Nanobody variants against the endoribonuclease HigB

The target is HigB, a bacterial toxin that cleaves RNA. The binder is a nanobody of 116 residues.

Target sequence: MAFAKIKHRGLKEVFIKGRSSRIGYQYQANATRILDFLDVIHELEDCNGYRDFHSLKGNRKGQYAMSVSGNYRIVFTYRDGDVTIEDFADYH

Starting nanobody sequence: QLQLVESGGGLVQAGGSLRLSCTASGSTNGMGWFRQGPGKEREFVAYIVLRSGGLYYADSVKGRFTISRDNAKNTLYLQMNSLKSEDTAVYYCAAHLYSRGRTRVWGKGTRVTVSS

In silico complex, binder last:
Amino acid sequence: MAFAKIKHRGLKEVFIKGRSSRIGYQYQANATRILDFLDVIHELEDCNGYRDFHSLKGNRKGQYAMSVSGNYRIVFTYRDGDVTIEDFADYH
Amino acid sequence: QLQLVESGGGLVQAGGSLRLSCTASGSTNGMGWFRQGPGKEREFVAYIVLRSGGLYYADSVKGRFTISRDNAKNTLYLQMNSLKSEDTAVYYCAAHLYSRGRTRVWGKGTRVTVSS
């Protein structure tokens, strides 16, 4: 696995097994595509314009997000070529 | 030393089409298109992961642009339809090579200007 760590159990299962009971069915295809994208091109500049990629503020400063569907996001950090998947979160 | 050569840019009216080409001098792990518009950061346009064939598009171009590859010619294409003035940019081919440090190679870019 090219990720340093996947901290969300549902996303880990989606990445390894292709499915998870912890992730709503409607999100799993997009989550898989986002994880595969991040696994391949691990440079932050490459993410600009893809799935509303942006830096987070406040208590998530230093973290980044990509939109899965609706208000759900994959939250991750990037350090020295390594991606850590931090969360699968609903943002309002 | 991997080299990427783009072509196909030009001046086109809104609603029109262009096809960009990028020929790679060697093997890659993934290839894609990025663009930089006037006064903007370079942004993702479209990408293909060569091992899986997975296709990826920026939200702003989905449904209008199509990325494809001719493996025999080692050439990446971007078919751009329904062009808008917002698509005006220098379009860069990029390739990723996996080694100990992730390596990205850029082409020189090809200019696309969409007039209204």

The site spans helices and loops between HigB's R33 and D52, mixing charged side chains with hydrophobic ones such as F37, V40 and Y50. All structures and effects on binding here are computed predictions, presumably reasonable but not measured.

Each round mutates the parent sequence, meaning the best nanobody so far. Residues are numbered sequentially along each chain, without an antibody numbering scheme.

Round 1. Q: Good or bad for predicted binding: R102H? A: Bad. The binder's R102 hydrogen-bonds to the backbone of HigB's G81. Histidine is shorter and mostly uncharged, so it may be unable to stand in, but the mutant complex is too uncertain for its contacts to be read. R102 stays.

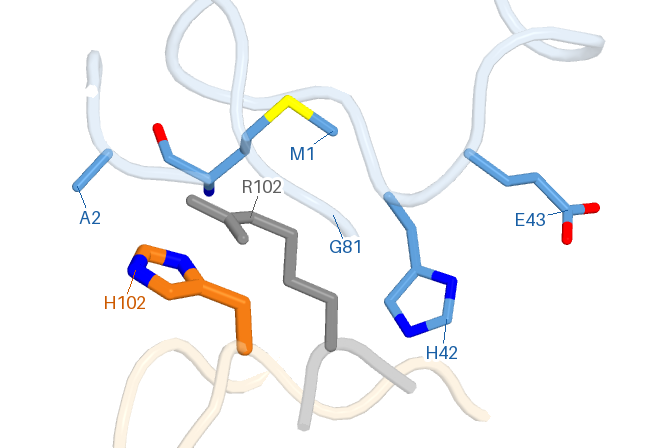
R102H near HigB's H42, E43 and G81, with the old side chain in gray, the new one in orange and target residues in blue. The close-ups each come from a single predicted structure, whose polar contacts are dashed; the text follows the consensus of the predictions, so the two can differ.

Round 2. Q: Can I order Y47N without worrying about losing binding? A: No, binding is predicted to drop. The binder's Y47 only grazes HigB's V40, yet with asparagine the nanobody cannot be placed reliably on the target. The ring may support the nanobody's own binding surface, and it is retained.

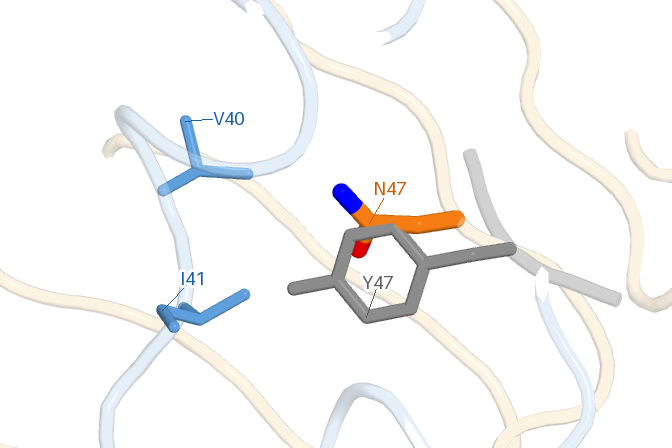
Y47N beside HigB's V40 and I41.

Round 3. Q: True or false: G54Q+H96D weakens predicted binding? A: False, it is predicted to become much stronger. The binder's G54 has no stable contact, whereas Q54 brushes HigB's D36. Position 96 trades faint contact with HigB's I41 and D46 for faint contact with its H42, and the binder's R104 loses its packing and salt bridge with HigB's E43. These contacts do not explain the gain, and neither mutation can be credited alone. Both enter the parent sequence.

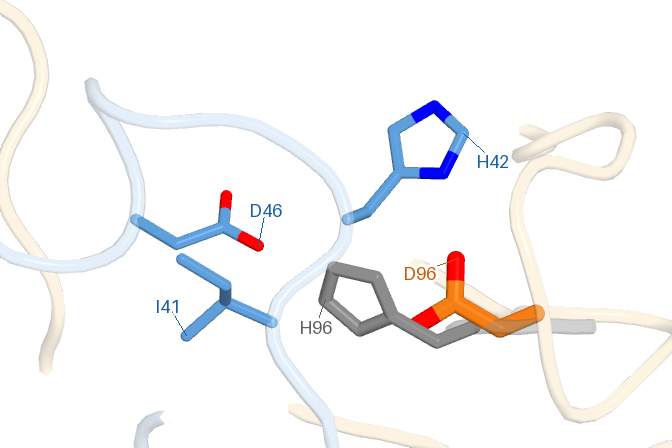
H96D with HigB's I41, H42 and D46.

Round 4. Q: Is binding lost with R104M? A: Yes, predicted binding declines. Methionine rests against HigB's H42 as arginine does, but has no charge for the salt bridge to HigB's D46. A new hydrogen bond from the binder's D96 to that histidine apparently cannot compensate, and R104 stays.

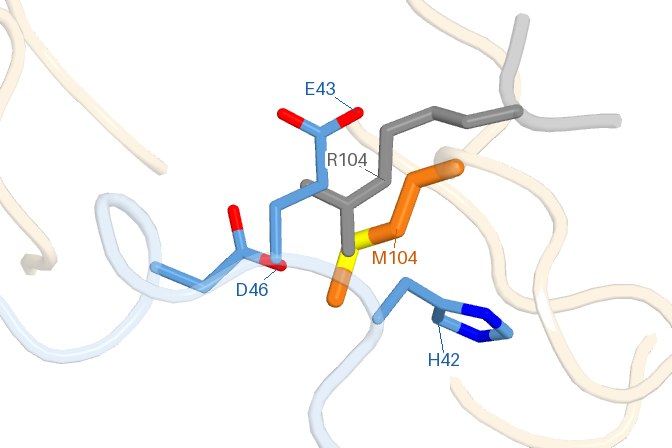
R104M with HigB's H42, E43 and D46.

Round 5. Q: True or false: Q54K would boost affinity for HigB? A: True, predicted affinity goes up. Glutamine merely skims HigB's D36, while the positive lysine forms a salt bridge with it, the likely source of the gain. The binder's R102 also picks up contact with HigB's M1. K54 joins the parent sequence.

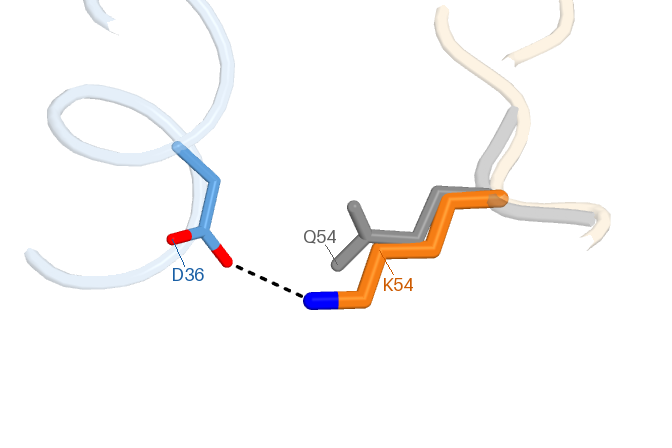
Q54K beside HigB's D36.

Round 6. Q: Good or bad for predicted binding: R104M, now with K54 present? A: Very bad. Contact with HigB's H42 again survives while the salt bridge to its D46 disappears. The binder's Y47 gains packing on HigB's V40, and the binder's D96 packs and hydrogen-bonds with HigB's H42, but these seem poor substitutes for the charge pair. The mutation is dropped.

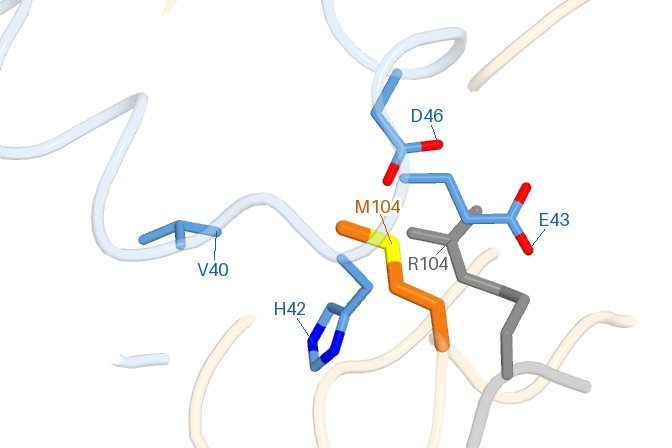
R104M among HigB's V40, H42, E43 and D46.

Round 7. Q: Can I order D96P without risking binding? A: No, binding is expected to fall sharply. Proline lies against HigB's H42, which aspartate hardly reaches, and the binder's R104 regains its salt bridge to HigB's E43. Added contacts do not explain a loss; perhaps proline's rigid backbone strains the binder loop. D96 remains.

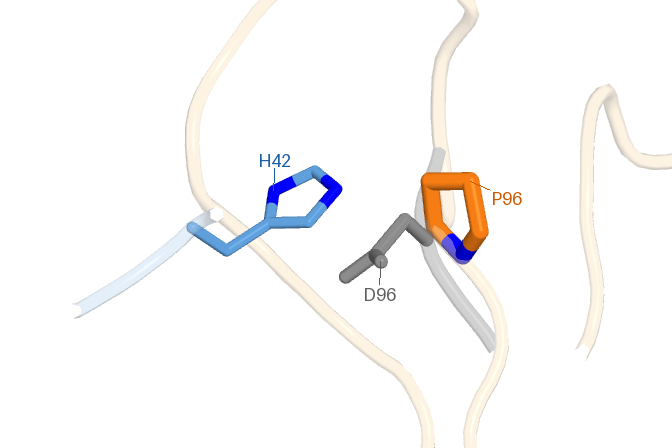
D96P next to HigB's H42.

Round 8. Q: True or false: D96Q makes the nanobody a weaker binder? A: True, it is modelled as weaker. Glutamine lightly touches HigB's V40 and H42, little different from aspartate's glancing contact with the latter. Aspartate's charge or short length may help shape the binder loop, though the contacts leave this open. The parent sequence keeps D96.

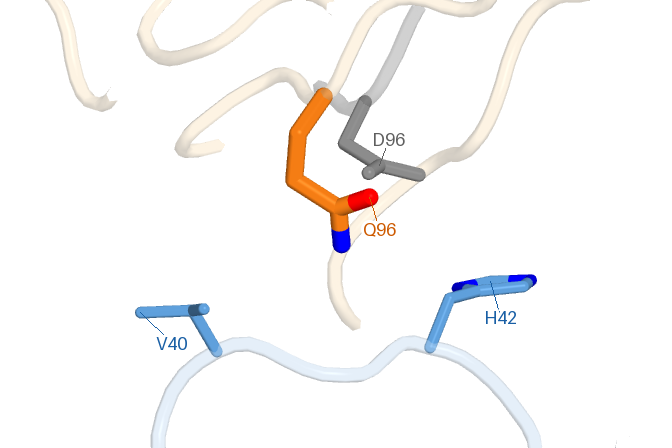
D96Q with HigB's V40 and H42.

Round 9. Q: Is binding lost with Y56F? A: No, a gain is predicted. Tyrosine packs against HigB's D36 and F37, and phenylalanine adds its R33 and Y50. The binder's Y47 and K54 also settle against HigB's V40 and D36 respectively, although the binder's K62 nears HigB's similarly charged R51. Shedding the hydroxyl may let this whole patch fit more snugly. F56 is carried forward.

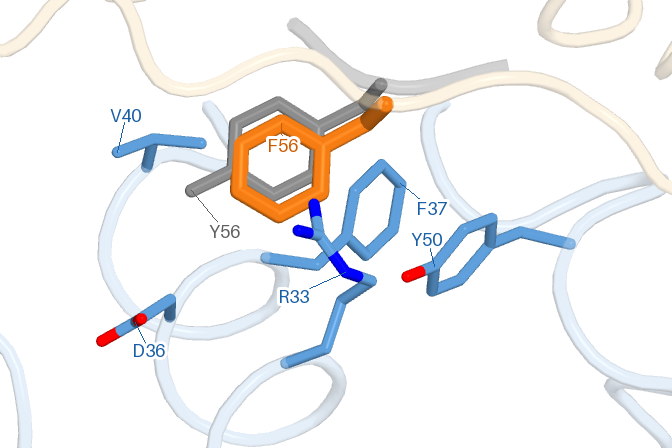
Y56F among HigB's R33, D36, F37, V40 and Y50.

Round 10. Q: True or false: F56N would raise affinity for the target? A: False, computed affinity falls steeply. Asparagine still meets HigB's F37 and Y50, even hydrogen-bonding to the latter, but gives up its R33 and D36. A small polar side chain probably covers too little of this surface, so F56 stays.

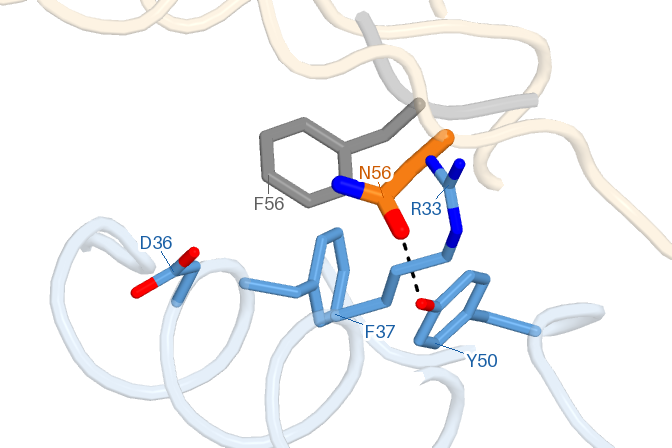
F56N with HigB's R33, D36, F37 and Y50.

Round 11. Q: Good or bad for predicted binding: F56L? A: Bad. Leucine keeps HigB's D36 and F37 but misses its R33 and Y50. The binder's D59 also loses its hydrogen bonds to the backbone of HigB's G49, R51 and D52. Hydrophobicity alone seems insufficient without the ring's breadth, and the parent sequence stands.

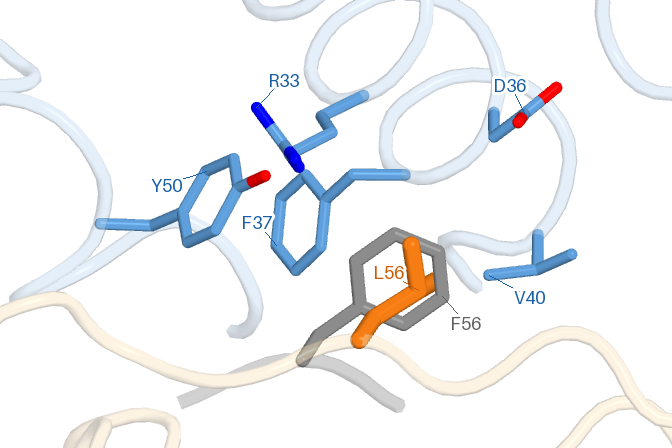
F56L among HigB's R33, D36, F37, V40 and Y50.

Round 12. Q: Can I order F56Y+R104N without worrying about binding? A: No, a large drop is predicted. The pair reverses round 9 and removes the charge that pairs with HigB's D46. Either could contribute, but the modelled complex is too unreliable to show the new contacts. Neither is kept.

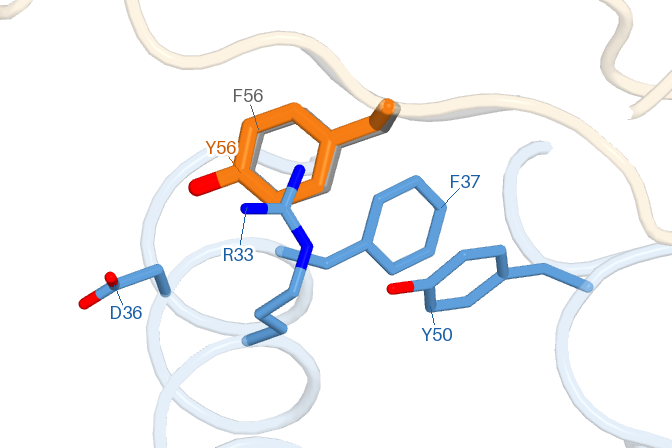
F56Y with HigB's R33, D36, F37 and Y50.

Round 13. Q: True or false: R104S weakens binding to HigB? A: True, and greatly so in the prediction. Serine scarcely reaches HigB's H42 and cannot form the salt bridge to its D46. The binder's R42 loses a salt bridge to HigB's E43, and the binder's R102 loses packing on HigB's V40 and a hydrogen bond to its I41 backbone. A new salt bridge from the binder's R100 to HigB's D82 apparently falls short of repaying this. R104 stays.

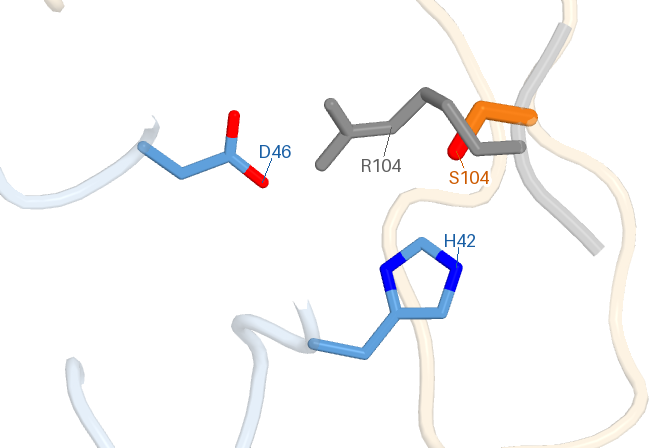
R104S beside HigB's H42 and D46.

Round 14. Q: Is binding lost with F56Y+T103K? A: Yes, modelled binding declines. Here tyrosine touches the same target residues as phenylalanine, and position 103 still only grazes HigB's H42. However, the contacts that the binder's Y47, K54 and K62 acquire in round 9 vanish. Undoing that round may therefore explain the loss, with T103K's share unknown. The pair is set aside.

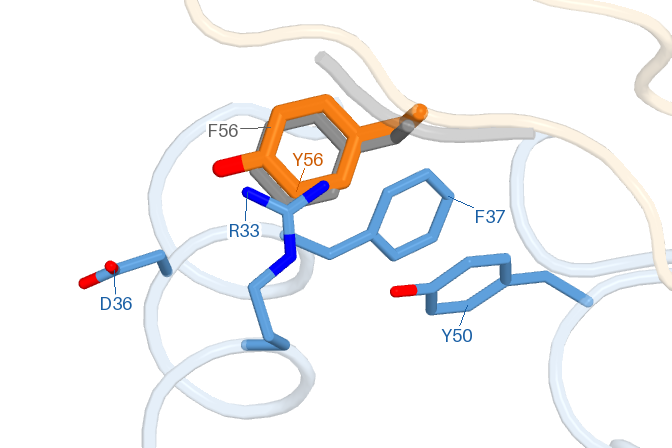
F56Y alongside HigB's R33, D36, F37 and Y50.

Round 15. Q: True or false: F56M+R102V would boost affinity? A: False, predicted affinity goes down. Methionine lacks the ring's contacts with HigB's R33 and Y50. The binder's R102 hydrogen-bonds to the backbone of HigB's D39, V40 and I41 and lies against its V40 and H42, whereas valine just brushes HigB's M1 and H42. Both losses could matter, and neither mutation is adopted.

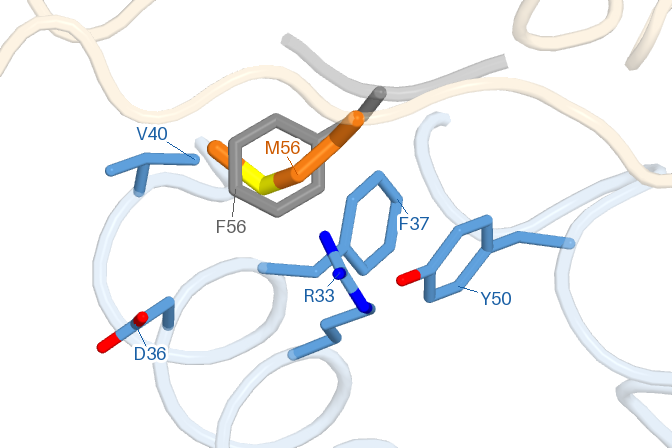
F56M among HigB's R33, D36, F37, V40 and Y50.

Round 16. Q: Good or bad for predicted binding: R100S+T103R? A: Neither. Position 100 has no lasting target contact before or after, and position 103 stays at the fringe of HigB's H42. Both appear peripheral to the interface, and the parent sequence is unchanged.

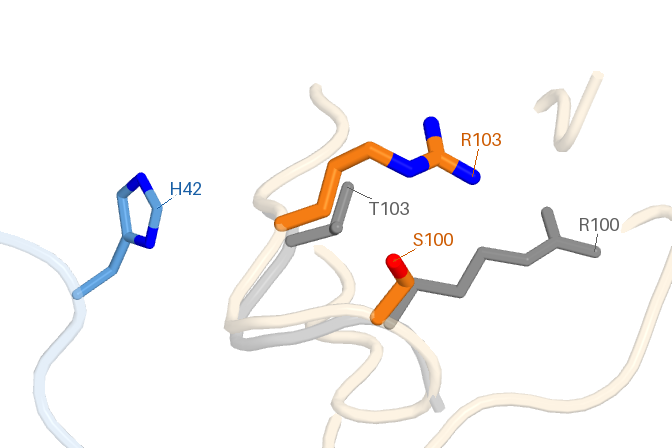
R100S+T103R with HigB's H42.

Round 17. Q: Can I order F56M alone without losing binding? A: No, binding is expected to drop. Methionine contacts HigB's D36, F37 and V40 but not its R33 or Y50, and the binder's R102 stops packing against that valine. A flexible chain seems to fill this patch less well than a flat ring. F56 stays.

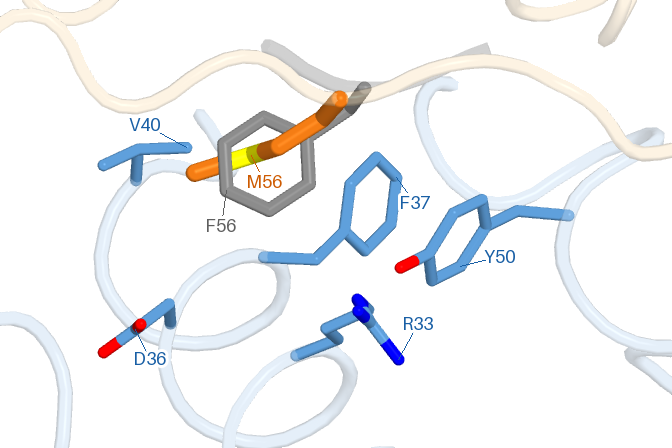
F56M with HigB's R33, D36, F37, V40 and Y50.

Round 18. Q: True or false: L55T+R104M makes a weaker binder? A: True, it is predicted to be far weaker. Position 55 goes from faint contact to a backbone hydrogen bond with HigB's R33. M104 keeps HigB's H42 but forfeits the salt bridge to its D46. The binder's D96 and R102 gain hydrogen bonds to that histidine, while R102 loses one to HigB's I41. R104M is costly alone in rounds 4 and 6, so it probably drives the loss. Neither mutation is kept.

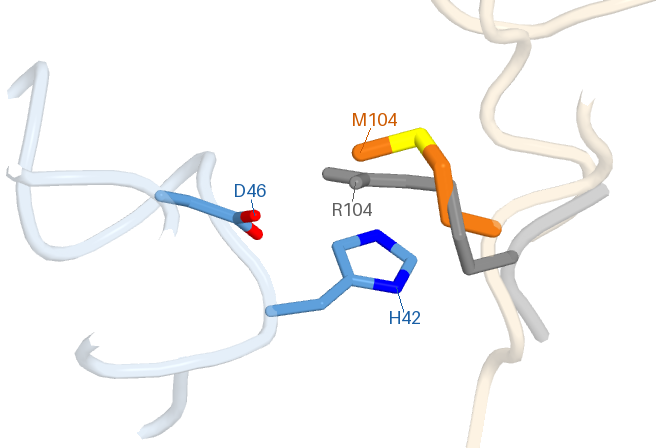
R104M beside HigB's H42 and D46.

The best design comes from round 9. It carries G54K+Y56F+H96D and is predicted to bind far better than the start, with a confidently modelled interface.

Final sequence: QLQLVESGGGLVQAGGSLRLSCTASGSTNGMGWFRQGPGKEREFVAYIVLRSGKLFYADSVKGRFTISRDNAKNTLYLQMNSLKSEDTAVYYCAADLYSRGRTRVWGKGTRVTVSS

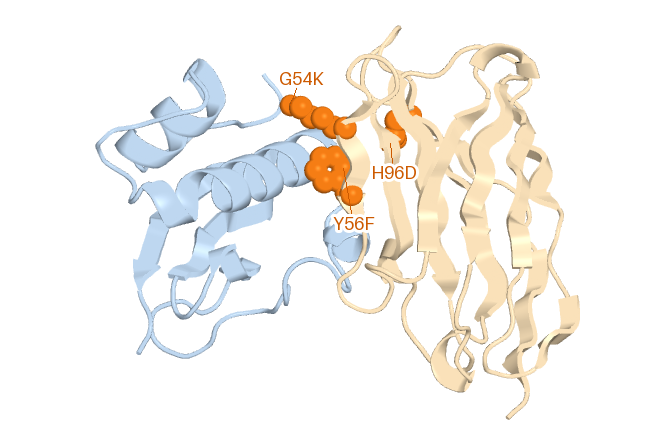
The final complex, with HigB in pale blue, the nanobody in pale orange and side chains that differ from the start as orange spheres.

The predictions favor an aromatic core flanked by well-placed positive charges. The binder's F44 and F56 cover HigB's F37 and Y50, while the binder's Y47 meets HigB's V40. At position 56, phenylalanine does better than tyrosine, leucine or methionine, and much better than asparagine. Around this core, the favored binder residues are K54 facing HigB's D36, R104 facing its D46, and R102 donating hydrogen bonds to its backbone from D39 to I41. Aspartate is preferred at binder position 96 despite little direct contact.

Other binder contacts are modelled but untested by mutation: R42 pairs with HigB's E43 and E45, residues 41 to 44 engage HigB's N48, and D59 holds the backbone of HigB's G49, R51 and D52. Binder positions 100 and 103 look more tolerant.

The predictions argue against removing the charge at binder position 104, replacing R102, giving up the ring at 47 or 56, or placing proline or glutamine at 96. Extra contacts elsewhere do not reliably make up for those losses.